Q: Which surface of the target, an archaeal HypC/HybG/HupF family hydrogenase formation chaperone, does this nanobody cover?

The target sequence: MCIAVPVRIERIENDGINALVDYGGLKKKVSIILVKDRVKVNDYIIVHAGAAIEKIDQDEARERLALFKQLLEEK

The starting nanobody: EVQLQASGGGLVQAGGSLRLSCAASGRTLSITVTAWFRQAPGKEREFVTAIHRYLDITSYTDSVKGRFTISRDNAKNTVYLEMNSLKPEDTAVYYCATWVYNPDAEDPYASVLKYWGQGTQVTVSS

The predicted pose of the binder on its target:
């Protein structure tokens, strides 16, 4: 089951190759080495196996997150 | 535990080519990203290139784009760095390193940069 839930970069570590992301309210450390030149704090990314693989447009990220929240809240 | 062995360095004339290898052993299924870094005399260690363990996704520092190619052979647990059109400024000790899952946390979304190979010297003469 592959879930492509966007996560937000909260902070980029001083090394420029690791980031702290907000993952459902939890803070997680992920590698951003594969996208390091293309991402900044507050960007949304897709993470696979502990590594950022793609930057997601802000509007698309918010749309996906709103859909996931709606699905979790429905009975 | 993961052990990394980098090899393939040497002396080459400017314009020449070298192929570096980073062979992994141990708990290799925990590896998520493999990267090459280099450190020239008197400089800080710098990122060169990286490849995802499973997806065909790579990253290169600007100074090597078009000249260096990273690839992998997961059956051999080995990552390669093909270096072409070498320049004297590519002279450095090259290190491979890996991010791995944190197995104690059982968190498939998080990884840490943890394992480093010994360096292999690349010297490019003019």

A: It covers the strand around target K28 and S31, the loop carrying I33 and L34, and the stretch from H48 to I53, with I17 and N18 alongside. Numbering is sequential along each chain, not an antibody scheme. All structures and outcomes here come from modelling and evaluating interfaces, not from measurement.

Q: Each round mutates the parent, the best nanobody so far. What does L29->E do in CDR1, where the leucine has no consistent target contact?

A: Predicted affinity falls, and the model cannot place the binder reliably. Contacts don't explain this; the leucine may support the loop's shape.

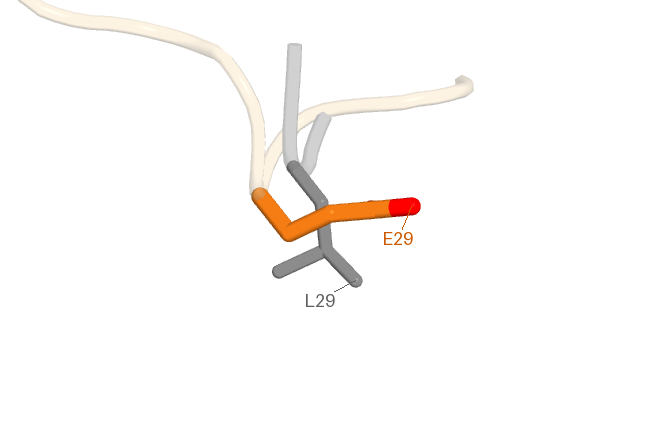
L29->E, with no target residue near enough to draw; close-ups show old side chains gray, new ones orange and target residues blue. These views use one predicted model apiece and draw its polar contacts as dashes; some don't hold up in repeat predictions, and the text doesn't count them.

Q: What about P108->A in CDR3? This proline also lacks a consistent contact.

A: It is predicted to stabilize the complex and joins the parent. A108 makes a backbone-to-backbone hydrogen bond with target K29. Unlike proline, alanine has an amide hydrogen to donate, which probably helps the loop pair with that strand.

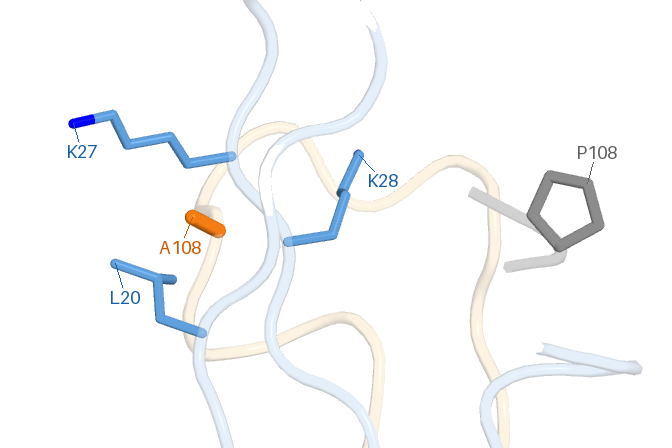
P108->A with target L20, K27 and K28, the old binder overlaid on the new pose.

Q: In this parent, S111 of CDR3 hydrogen-bonds to the backbone of target K29. How does S111->G fare?

A: It ranks far lower. Glycine only grazes K29, while binder T32 stops resting against target A49 and binder H52 loses its hydrogen bond to the target's H48 backbone. Losing the hydroxyl and gaining flexibility may unsettle the whole pose.

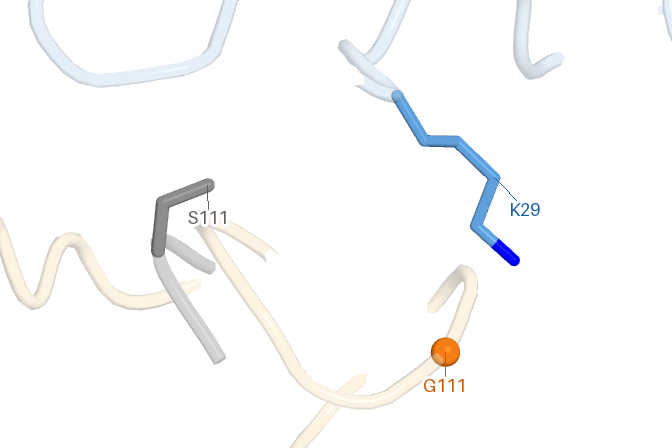
S111->G with target K29, the old binder overlaid on the new pose.

Q: And V33->W, where the CDR1 valine lies against target I33 and L34?

A: The variant is much less likely to bind, by the model, and has no dependable pose. Tryptophan is hydrophobic too, but presumably too large for this space.

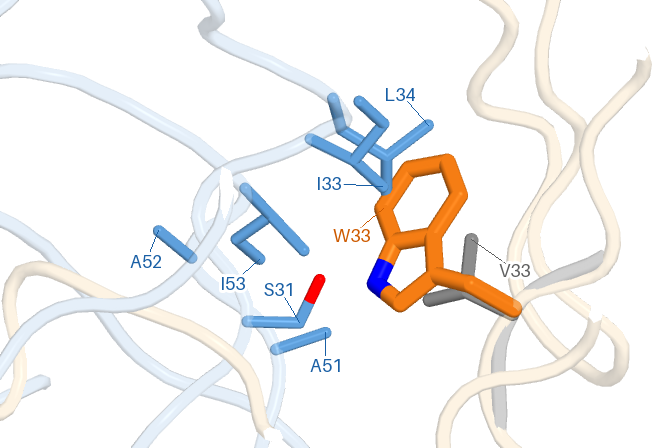
V33->W overlaid on the earlier pose, with target S31, I33, L34 and A51 to I53.

Q: Next door, T32 touches target A49 and hydrogen-bonds to its backbone. What does T32->R do?

A: Predicted affinity falls sharply, and the binder's placement becomes uncertain. A long, charged arginine probably cannot reproduce threonine's close approach to the backbone.

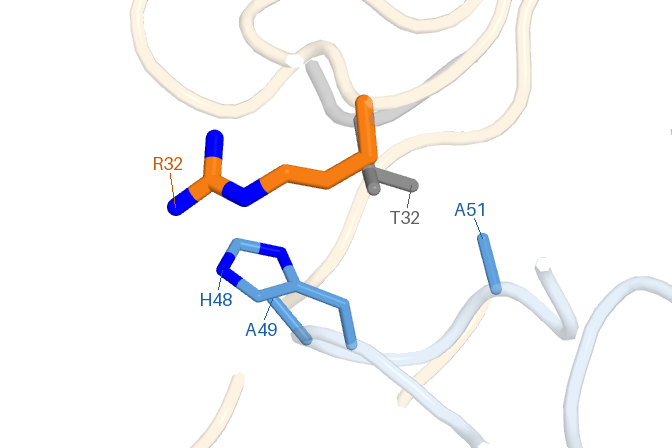
T32->R with target H48, A49 and A51.

Q: In CDR2, I57 rests on target L34 and I53. What happens with I57->L?

A: It ranks lower. Leucine touches the same residues, but the bond from binder H52 to target H48 disappears. Its different branching may nudge the loop, though that is an inference.

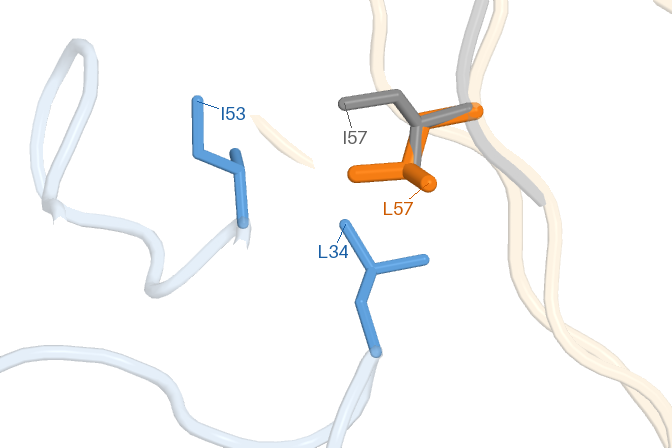
I57->L with target L34 and I53.

Q: W99 in CDR3 contacts target I17, S31 and I33, and hydrogen-bonds to N18 and S31. How about W99->Y?

A: This is predicted to destabilize the complex greatly. Tyrosine keeps no consistent contact, and binder H52 loses its bond to target H48 while binder L55 loses contact with it. Tryptophan's broad ring and NH group apparently provide a fit that another aromatic cannot simply copy.

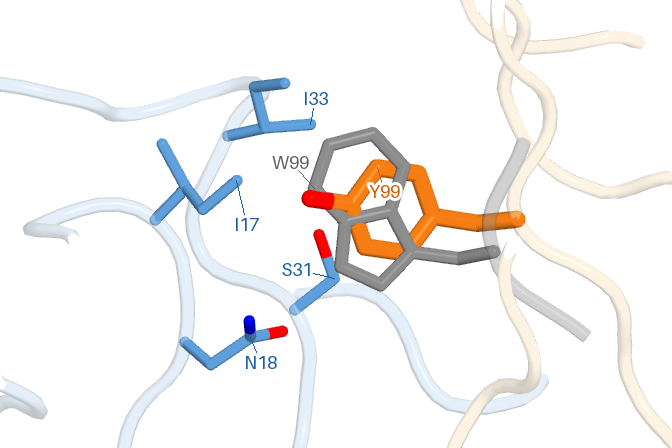
W99->Y with target I17, N18, S31 and I33.

Q: What about S59->D, where the CDR2 serine touches target L34?

A: Predicted affinity is essentially unchanged, so the parent stays. Aspartate keeps L34 and adds a salt bridge to target R38. The cost of taking those charges away from water may cancel the gain.

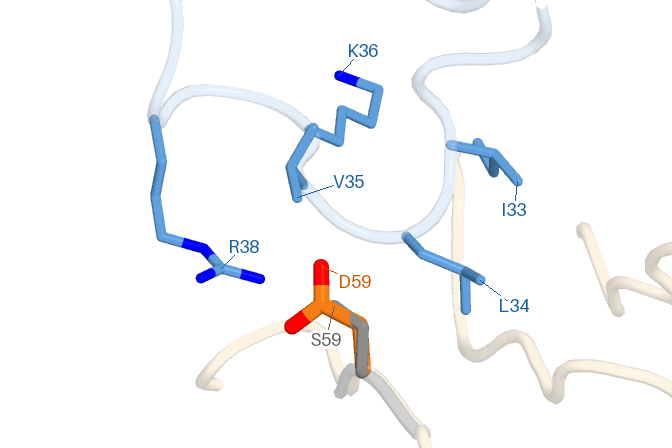
S59->D with target I33 to K36 and R38.

Q: K114 in CDR3 forms a salt bridge with target D15 and lies against I17. What does K114->L do?

A: Predicted affinity rises, and L114 is carried forward with A108. The salt bridge is gone and leucine only brushes I17, so contacts don't explain the gain. Perhaps an uncharged residue sits more easily beside that isoleucine, or better supports the loop.

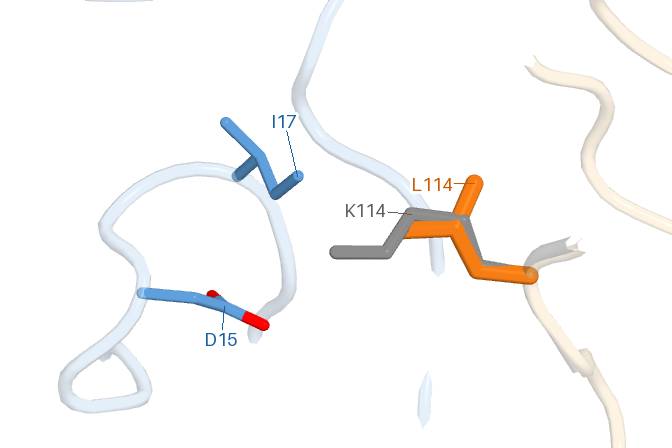
K114->L with target D15 and I17.

Q: Y109 in CDR3 hydrogen-bonds to target R11, touches L20 and bonds through its backbone to K29. And Y109->D?

A: It ranks about level with the parent and is not kept. Aspartate loses R11 and L20 and sits near the like-charged target E13, but retains the K29 bond. The backbone seems to matter more here than the side chain.

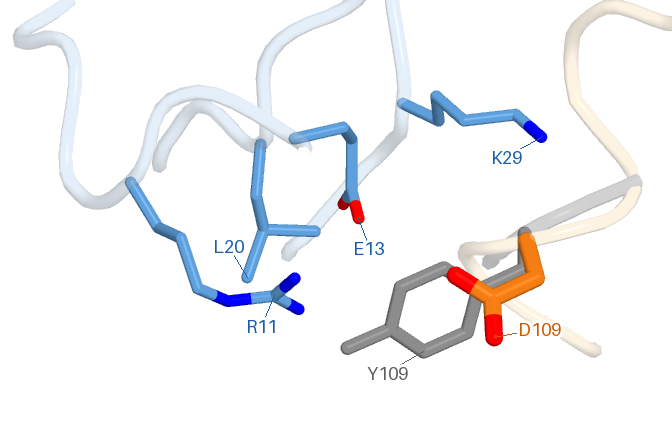
Y109->D with target R11, E13, L20 and K29.

Q: Back at S59, beside target L34, what does S59->M do?

A: By the model, it is about as likely to bind, and serine stays. Methionine reaches target L34 and K36, while binder F37 loses contact with target I33. With both a charged and a hydrophobic replacement neutral, this position looks tolerant.

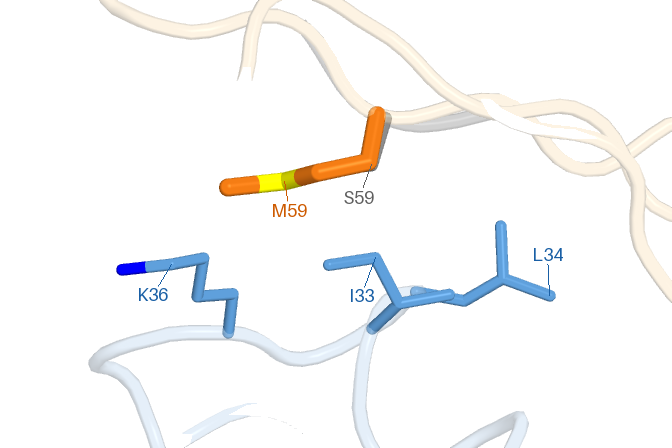
S59->M with target I33, L34 and K36.

Q: How does I57->D fare, replacing the isoleucine against target L34 and I53?

A: Predicted affinity holds about steady, and the parent is unchanged. Aspartate keeps I53 but loses L34. Since leucine kept both and ranked lower, hydrophobic contact does not explain this position; the effect on the surrounding loop may matter more.

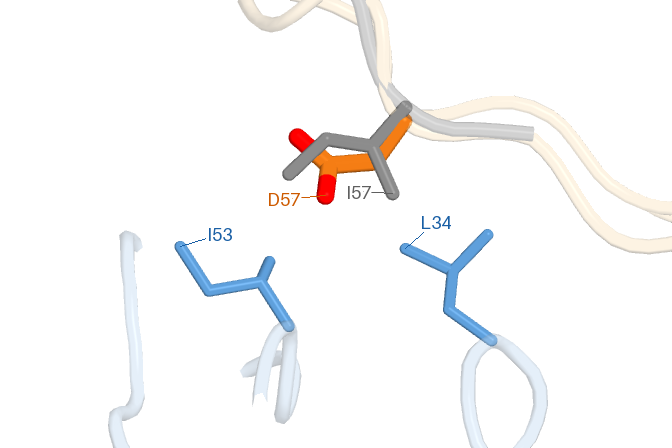
I57->D with target L34 and I53.

Q: I51 in CDR2 only skims target L34. What about I51->T?

A: The ranking hardly moves, so isoleucine remains. Threonine makes the same marginal contact, suggesting that this side chain contributes little to the interface.

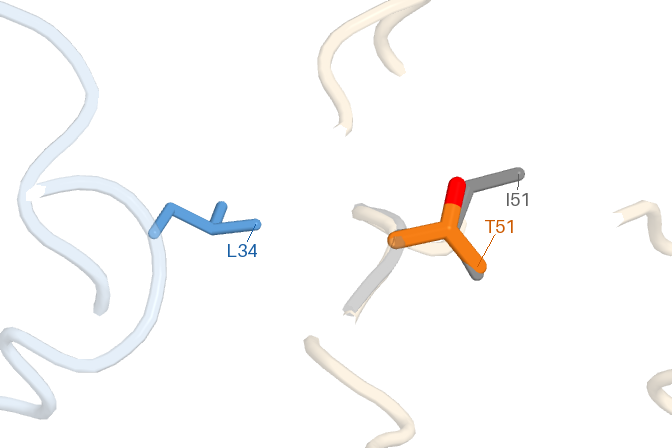
I51->T with target L34.

Q: V112 in CDR3 nestles against target K29, V30 and G50. What does V112->A do?

A: Predicted affinity is lower. Alanine only grazes those residues and S31. Binder Y109 now leans on target K29 but loses its backbone bond to it, and the bond from binder H52 to target H48 goes too. Alanine probably leaves the space underfilled.

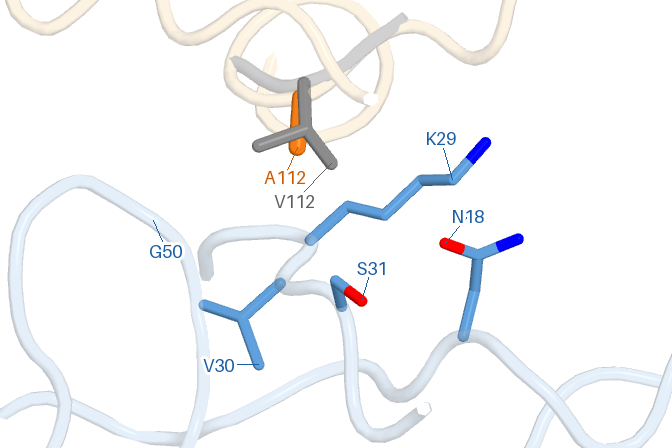
V112->A with target N18, K29 to S31 and G50.

Q: And V112->Y, replacing that same valine against target K29, V30 and G50?

A: It ranks far lower. Tyrosine contacts K29, V30 and S31 but not G50. Binder A108 gains contact with target K27 and K28, while binder Y109 again loses its K29 bond. The ring likely displaces the loop, so valine seems to fit between too small and too large.

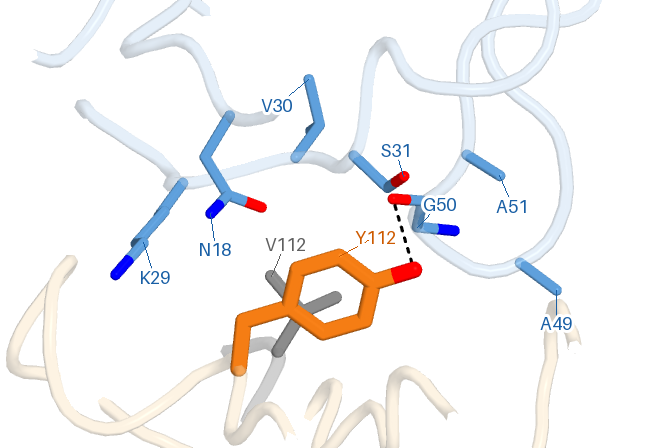
V112->Y with target N18, K29 to S31 and A49 to A51.

Q: A105 in CDR3 has just a glancing contact with target K28. What does A105->S do?

A: Predicted affinity stays much the same, and the mutation is not kept. Serine is equally peripheral, and its hydroxyl finds no target partner.

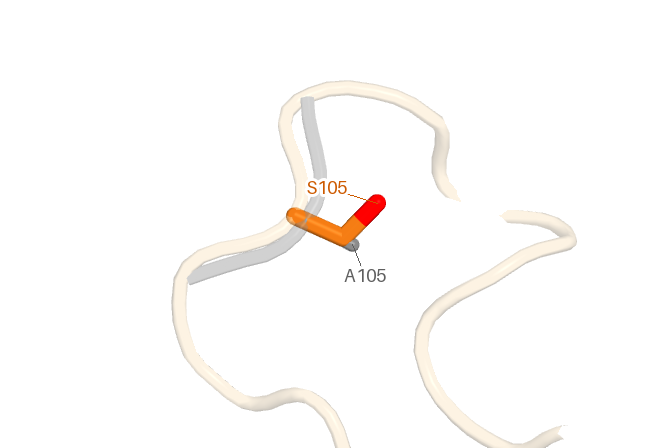
A105->S, with no target residue near enough to draw.

Q: Which design comes out best overall?

A: The one carrying P108->A + K114->L. Its predicted affinity is far higher than the starting nanobody's, and its modelled interface is moderately confident.

Its sequence: EVQLQASGGGLVQAGGSLRLSCAASGRTLSITVTAWFRQAPGKEREFVTAIHRYLDITSYTDSVKGRFTISRDNAKNTVYLEMNSLKPEDTAVYYCATWVYNPDAEDAYASVLLYWGQGTQVTVSS

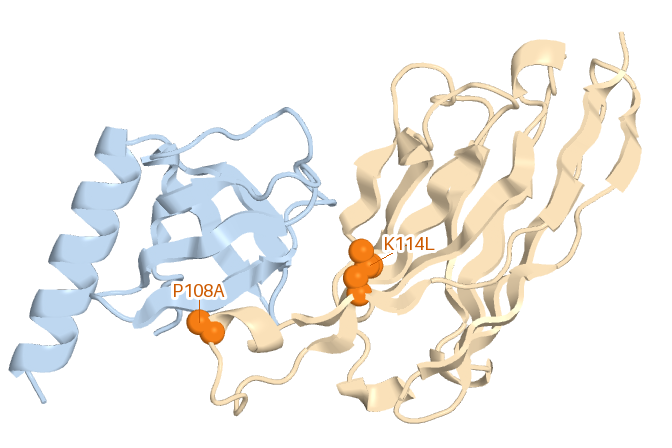
The final complex, target pale blue and binder pale orange, with side chains changed from the start as orange spheres.

Q: So what does this target want from a binder?

A: The predictions favor a CDR3 that hydrogen-bonds along the target's K29 strand, with alanine rather than proline at binder 108, serine at 111 and a medium-sized valine at 112. They favor tryptophan at 99 against target I17, N18, S31 and I33, and leucine over lysine at 114.

In CDR1, they favor compact T32 against target A49 and V33 against target I33 and L34. Binder H52 was never mutated, but its bond to target H48 vanishes in several lower-ranking variants.

Binder positions 51, 59, 105 and 109 tolerate the replacements tried, and an added salt bridge brings no predicted gain at 59. The predictions argue against bulk at 32, 33 and 112, smaller residues at 99, 111 and 112, glutamate at 29 and leucine at 57.